An arginine on a helix of the target lay near the middle of this binding site, where a tyrosine and a leucine from the nanobody's CDR3 loop both rested against it. The target was a MerR family DNA-binding transcriptional regulator from an unclassified Paenibacillus, possibly just one domain of it. All structures and outcomes here were computed rather than measured, so every effect on binding is a prediction.

Target sequence: MDYRPKNLGEKYGLSASTLRNYEAKGLMPPADRSSNGYRMFTERHEAYLACIQAMAPAFGMDVTSEVMHCLGRNELDDAMWIVRD

Starting nanobody: QVQLQESGGGLVQSGGSLRLSCAASRNISSFLLIGWYRQAPGNQRELVASINIGGVTSYVDSVKGRFTISRDIAENTVYLQMNSLNPEDTAVYYCKGYILVRGRLVEYWGKGTQVTVSS

The predicted pose of the binder on its target:
Amino acid sequence: MDYRPKNLGEKYGLSASTLRNYEAKGLMPPADRSSNGYRMFTERHEAYLACIQAMAPAFGMDVTSEVMHCLGRNELDDAMWIVRD
Amino acid sequence: QVQLQESGGGLVQSGGSLRLSCAASRNISSFLLIGWYRQAPGNQRELVASINIGGVTSYVDSVKGRFTISRDIAENTVYLQMNSLNPEDTAVYYCKGYILVRGRLVEYWGKGTQVTVSS
């Protein structure tokens, strides 16, 4: 699958604007940029989105958002730990 | 620790079929995303097919209509049914999965299984 926002959105039944909203709210990492400057996702971005889709029906978006923010913070903390040492 | 182990590779004539298996040491229903990747000599590893936790599948264009990814939760296994094989499908095939472990996304790779398609 080409990880353009359109294609990922179609797989999950989400609009491109919903994906941008998720990025803006910190629920998933920002899209990468291709060599041509286009927004491109990765398999790791899809894993974030799959997590949201699995959780939101059961827990609602408020709880899901809190979990996704913790997940993003943990990844940032791991990267900062490596750099600081 | 999660382990993924591929099996079912081998030598097959052009036009033939193979079914690859990826056995997981943990319940596969807990994987957010599982995919099959392949790497031919001199090429980068490429995604072939994937299935998410909700059972939604996707394929690269070159295998659409020929390959089918599926899972059997009771057997704890993900399959890749490969039909109408041609020599361009020759590669090492890898299983990869993503799982959430203690608040982190962790990826696991299998060791790979060789598929060789003769003309």
């Amino acid at each position: 699958m080409d990880y353009r926002p359109k294609n990922l959105g179609e797989k999950y039944g989400l609009s491109a604007s919903t994906l941008r909203n998720y990025e803006a709210k910190g629920l998933m990492p920002p899209a990468d940029r291709s060599s041509n400057g286009y927004r491109m996702f990765t398999e790791r971005h899809e894993a974030y989105l799959a997590c949201i889709q699995a959780m939101a029906p059961a827990f609602g978006m408020d709880v899901t958002s809190e979990v996704m923010h913790c997940l993003g913070r943990n990844e940032l903390d791991d990267a900062m730990w490596i750099v600081r040492d | 620790q999660v382990q993924l182990q591929e099996s079912g590779g081998g030598l097959v004539q052009s036009g033939g079929s193979l079914r690859l298996s990826c056995a997981a040491s943990r319940n596969i229903s807990s994987f957010l995303l599982i995919g099959w990747y392949r790497q031919a000599p001199g090429n980068q590893r490429e995604l072939v097919a994937s299935i998410n936790i909700g059972g939604v599948t996707s394929y690269v264009d070159s295998v659409k209509g020929r390959f089918t990814i599926s899972r059997d939760i009771a057997e704890n296994t993900v399959y890749l049914q490969m039909n109408s094989l041609n020599p361009e499908d020759t590669a090492v095939y890898y299983c990869k999965g993503y799982i959430l472990v203690r608040g982190r996304l962790v990826e696991y790779w299998g060791k790979g299984t060789q598929v060789t398609v003769s003309s």

Residues are numbered sequentially along each chain, not by an antibody scheme, and those not marked as the target's belong to the nanobody. The starting design served as the current lead until a variant outranked it.

The first step was V56I/S58N in CDR2. V56 had packed against target K11, while S58 touched target M1 and K11 and hydrogen-bonded to the lysine. The variant ranked about level with the current lead and was not kept. I56 reached target Y12 as well as K11, but N58 touched only M1. The hydrogen bonds from S50 and S58 to target K11 disappeared as one formed from the T57 backbone, so gains and losses may have cancelled.

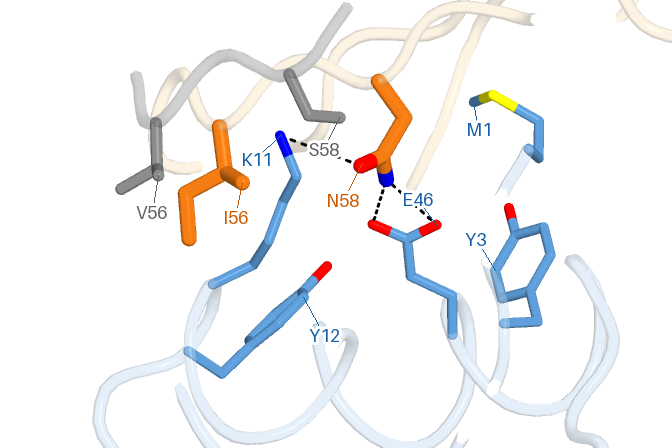
S58N and V56I with target M1, Y3, K11, Y12 and E46; in the close-ups, old side chains are gray, new ones orange and target residues blue. Here and below, any dashes link polar atoms that lie close in one sampled model; the description keeps to bonds found in a majority of the models.

Next came Y98F/G103H in CDR3. Y98 had lain against target E43, R44 and A47, and the G103 backbone had hydrogen-bonded to target N74. This pair ranked far lower. The nanobody adopted a different pose, with F98 on target A79 and M80 and H103 only grazing target A58 and F59. Either losing the tyrosine hydroxyl or putting a ring in place of glycine could have unsettled the original fit.

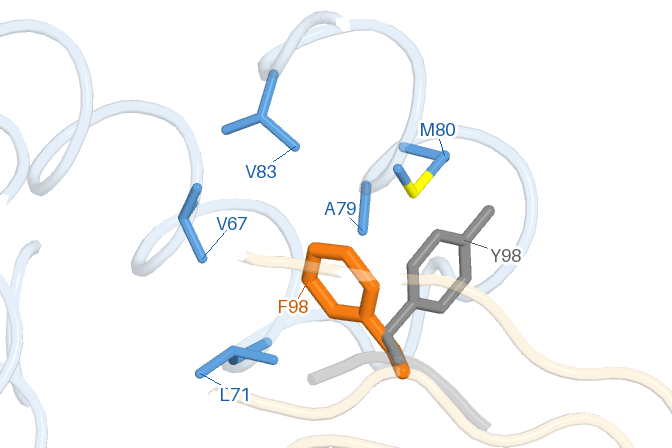
Y98F near target V67, L71, A79, M80 and V83, with the earlier binder laid onto the variant's pose.

V56I was then tried alone, lengthening the side chain that packed on target K11. The ranking hardly moved, and the current lead stayed. I56 still met the lysine and framework L47 gained contact with target M1, but S50 lost its hydrogen bond to target K11. The extra carbon appeared to be tolerated without adding much.

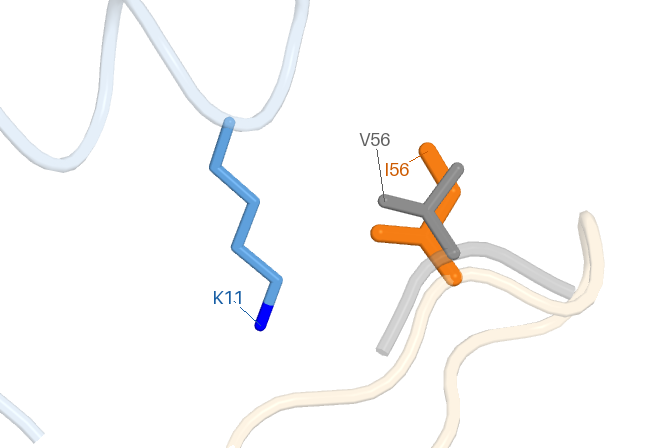
V56I beside target K11.

L33D/S58T changed the CDR1 leucine that packed on target E46, along with the serine that met target M1 and K11. It ranked far lower, and no reliable pose emerged. An aspartate beside that glutamate could be repelled, although the threonine's share cannot be separated out.

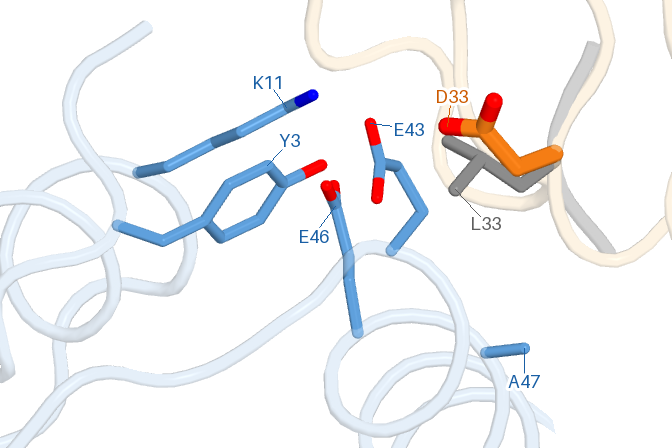
L33D overlaid on the earlier pose, with target Y3, K11, E43, E46 and A47.

L33N put an uncharged amide in place of the same leucine against target E46. The variant fell far below the current lead, with no dependable placement on the target. Charge repulsion could not explain this loss. More likely, position 33 needed a nonpolar side chain, since even a glutamate offers a hydrocarbon stem to pack against.

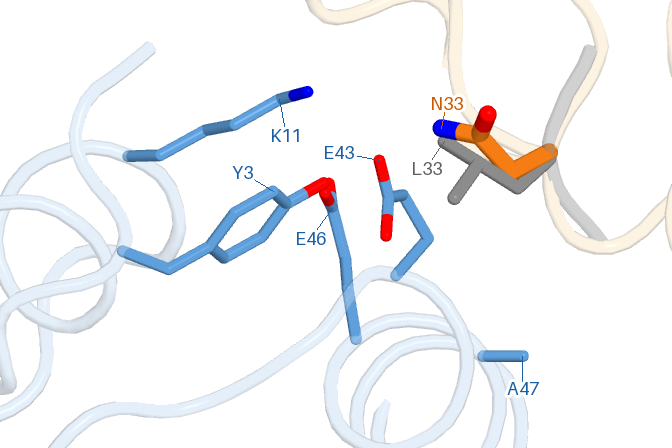
L33N overlaid on the earlier pose, with target Y3, K11, E43, E46 and A47.

The following step combined L32M/R104H. L32 had packed on target A50 and C51, while R104 lay against target N74 and D78 and formed a salt bridge with the aspartate. The result ranked far lower, and the binding pose became uncertain. Histidine is shorter than arginine and mostly uncharged at neutral pH, making it a poor partner for aspartate, but the methionine may also have mattered.

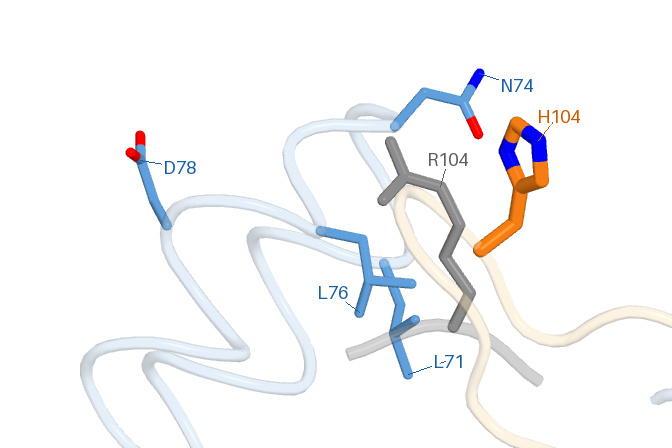
R104H with target L71, N74, L76 and D78.

R104T changed only the arginine that paired with target D78 and touched target N74. It too ranked far lower. T104 merely brushed the asparagine, and the salt bridge was gone. This single edit suggested that the position depended on arginine's reach, its positive charge, or both.

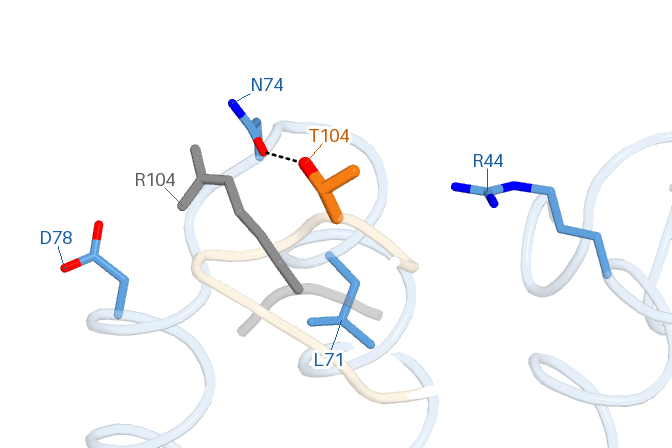
R104T with target R44, L71, N74 and D78.

In S58I/L105I, one edit replaced the serine that touched target M1 and hydrogen-bonded to target K11. The other replaced a leucine that packed among target R44, A47, Y48 and L71 and made a backbone hydrogen bond to R44. The pair ranked lower. I58 moved onto target D2 and Y3, with no hydroxyl to offer the lysine. I105 kept its other contacts but lost target L71, perhaps because isoleucine branches closer to the backbone. Either loss could have been responsible.

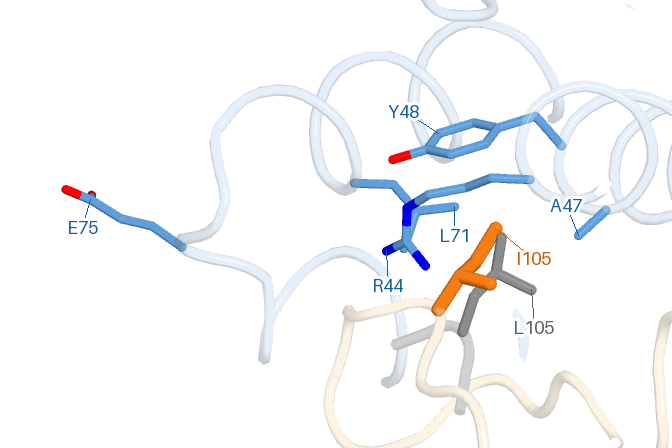
L105I with target R44, A47, Y48, L71 and E75.

L33N/L105Q placed amides where leucines had met target E46 and the patch formed by target R44, A47, Y48 and L71. The design ranked far lower and could not be positioned with confidence. Glutamine seems ill suited to that largely nonpolar patch, but L33N alone had already caused such a drop.

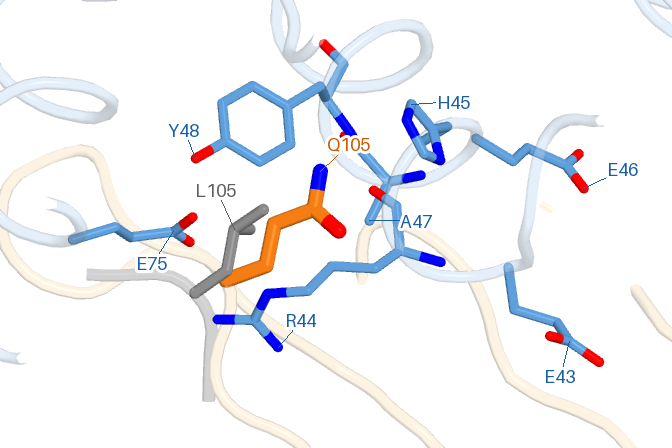
L105Q overlaid on the earlier pose, with target E43, R44, H45, E46, A47, Y48 and E75.

K96F/Y98W enlarged the ring that lay on target E43, R44 and A47 and replaced a lysine that only skimmed E43. A far lower rank followed, without a trustworthy pose. The bulkier rings may have crowded the interface, or the lysine's charge may have been useful near the glutamate.

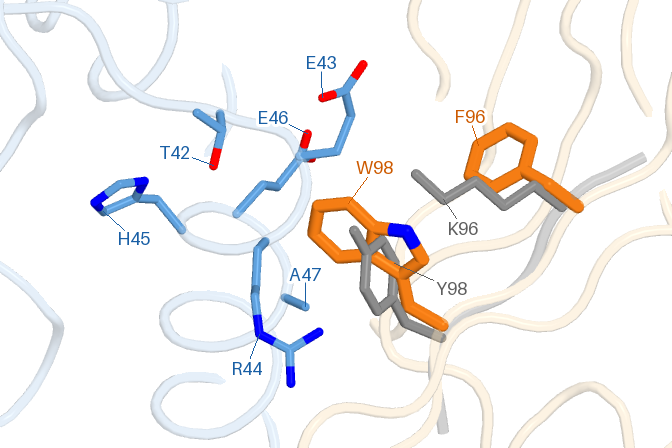
Y98W and K96F overlaid on the earlier pose, with target T42, E43, R44, H45, E46 and A47.

L33N/V56T made the residues facing target E46 and K11 more polar. This variant ranked far lower, and its pose was unresolved. L33N was enough to account for that, so the step showed only that T56 did not compensate.

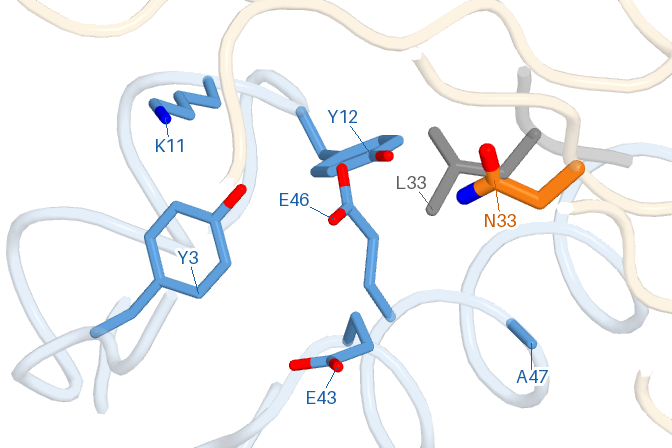
L33N with target Y3, K11, Y12, E43, E46 and A47.

L100I altered the branching of the CDR3 leucine that packed on target L71. It ranked higher and became the current lead. I100 held the same contact, while L32 gained target A47 and I53 lost target A54. Isoleucine preserved the nonpolar pairing and may have seated the loops a little differently, though the contacts do not clearly explain the gain.

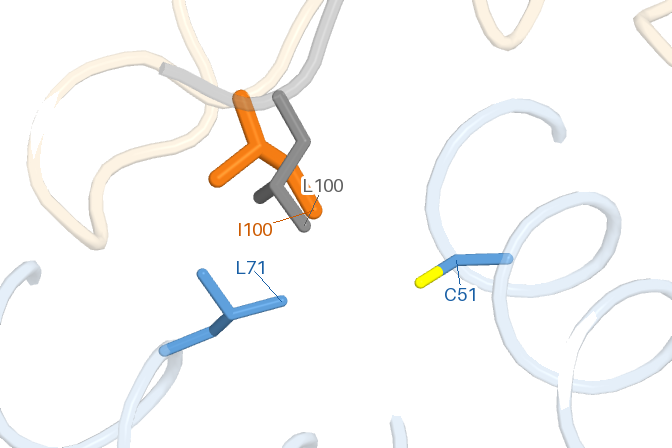
L100I with target C51 and L71.

On that background came V56I/E107D. V56 had packed on target K11, whereas E107 in CDR3 had no consistent contact with the target. The pair ranked higher, and both edits were carried forward. D107 formed a salt bridge with target R44. I56 stayed on target K11, although S50 lost its hydrogen bond to that lysine and S58 its packing there. The shorter acid may have been better placed to meet the arginine. That would fit the earlier neutral result for V56I, but E107D was never tested alone.

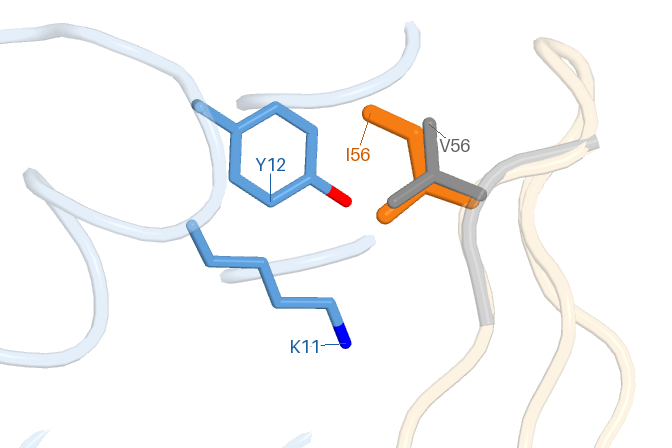
V56I with target K11 and Y12.

V106L enlarged a CDR3 residue that had no stable contact with the target. The rank was essentially unchanged, and the edit was left behind. L106 found no regular partner either, so the added bulk probably lay outside the interface.

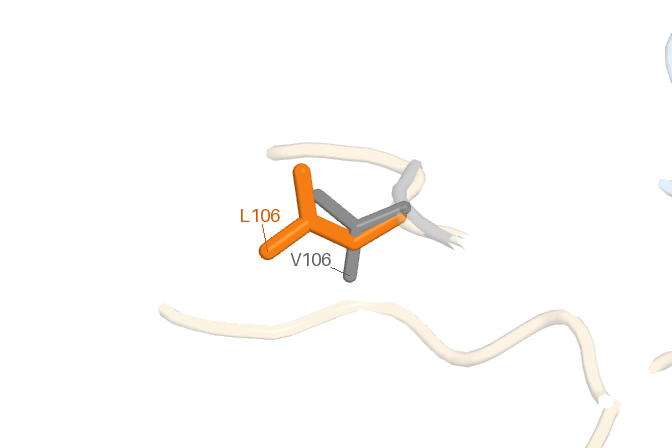
V106L, with no target residue near enough to be drawn.

N52S/G103S shortened the CDR2 asparagine that hydrogen-bonded to target Y12 and added a side chain where the backbone bonded to target N74. This design ranked higher and took over as the current lead. S52 made only glancing contact with target Y12 and A50, S103 retained the backbone bond, and S58 again packed on target K11. Serine might have steadied CDR3 at 103 or eased the fit at 52, but neither edit was isolated. The hydrogen bond to target Y12 was evidently dispensable here.

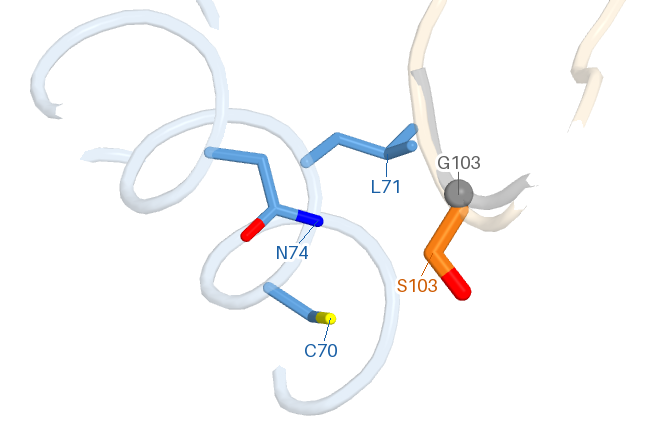
G103S with target C70, L71 and N74.

S50N/Y98F followed. S50 had been in only light contact with target M1, K11 and E46, while Y98 still lay on target E43, R44 and A47. The variant ranked far lower. The pose shifted, bringing F98 onto target F59, N50 just within reach of it, and I100 onto target W81. Both the S103 bond to target N74 and the R104 salt bridge to target D78 were lost. Both designs containing Y98F had moved, which hinted at a role for the hydroxyl, although each carried another edit.

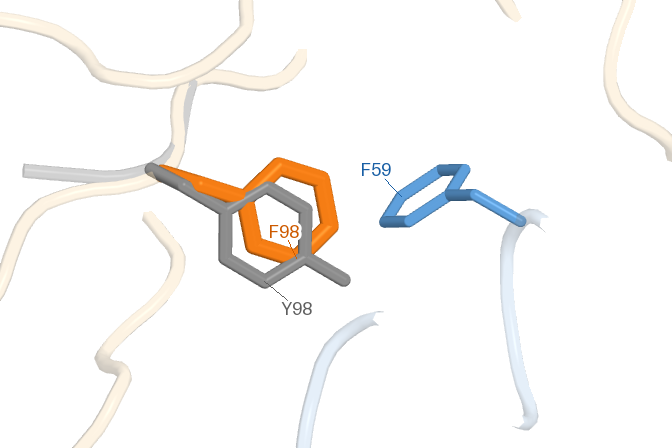
Y98F near target F59, with the earlier binder laid onto the variant's pose.

Y59D/Y98E exchanged tyrosines for acids, one at the fringe of target M1 and the other against target E43, R44 and A47. It ranked far lower, leaving no convincing pose. A glutamate at 98 might have paired with the arginine, but it would also sit near the target's glutamate and lack the ring's packing surface. Y59D may have contributed as well.

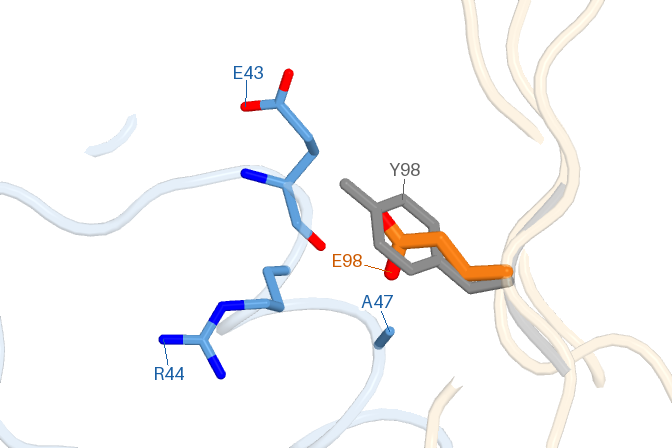
Y98E overlaid on the earlier pose, with target E43, R44 and A47.

L33R/I56Q replaced a leucine that by now packed on target E43, E46 and A47, and an isoleucine that touched target K11 and Y12. The pair ranked far lower and yielded no settled pose. Offering a positive charge to the glutamates did not make up for the changes. This agreed with a nonpolar preference at 33, though Q56 could share the blame.

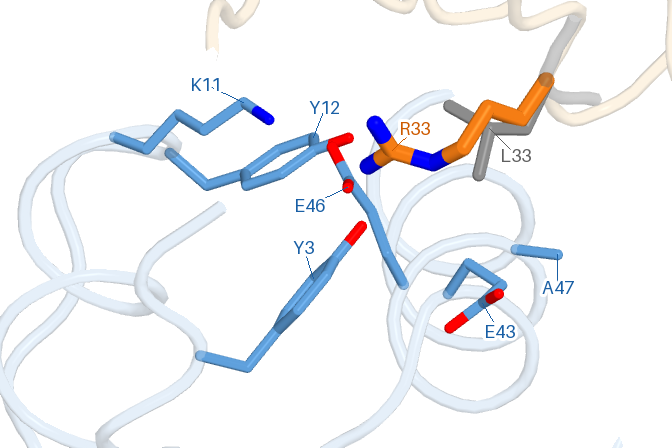
L33R overlaid on the earlier pose, with target Y3, K11, Y12, E43, E46 and A47.

Y98K/S103Y changed the tyrosine on target E43, R44 and A47 and the serine whose backbone bonded to target N74. The ranking was far lower, and the placement on the target was unreliable. Lysine would bring a like charge near the arginine, and tyrosine might be too large at 103, but their effects could not be told apart.

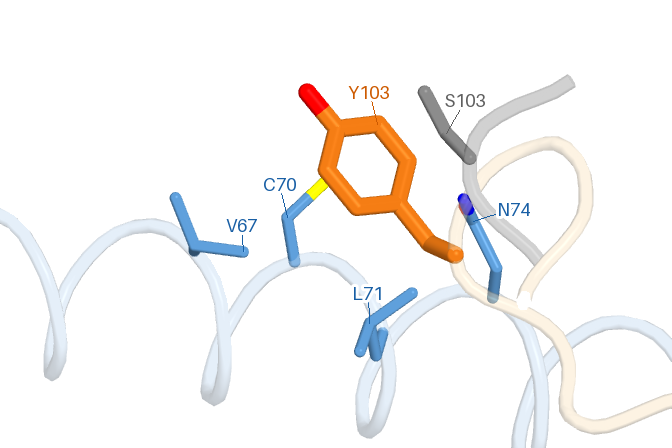
S103Y overlaid on the earlier pose, with target V67, C70, L71 and N74.

The best design overall carried N52S/V56I/L100I/G103S/E107D. It ranked far higher than the start and had a confidently predicted interface.

Final nanobody: QVQLQESGGGLVQSGGSLRLSCAASRNISSFLLIGWYRQAPGNQRELVASISIGGITSYVDSVKGRFTISRDIAENTVYLQMNSLNPEDTAVYYCKGYIIVRSRLVDYWGKGTQVTVSS

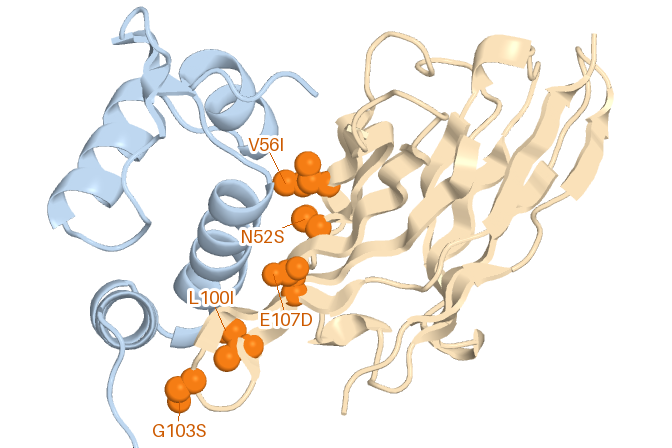
The whole final complex, with the target in pale blue, the nanobody in pale orange and the side chains that differ from the start as orange spheres.

For this target, the predictions favored nonpolar packing along the helices, bordered by a few polar links. The clearest preferences were for leucine at 33, against target E43, E46 and A47, and for arginine at 104, paired with target D78. Isoleucine outranked leucine at 100, against target L71. Tyrosine at 98 and leucine at 105, both on target R44 and A47, also looked worth keeping, as did L32 on target A47 and C51, although all were changed only in pairs.

Around that core, the modelled interface favored serine at 58 for its hydrogen bond to target K11, valine or isoleucine at 56, and small residues at 52 and 103, with the backbone of 103 bonded to target N74. Aspartate at 107 belonged to a higher-ranking pair, but its salt bridge to target R44 was not among the final design's main contacts. The predictions argued against polar or charged residues at 33, shorter uncharged ones at 104 and, less firmly, any replacement of Y98 or a large ring at 103.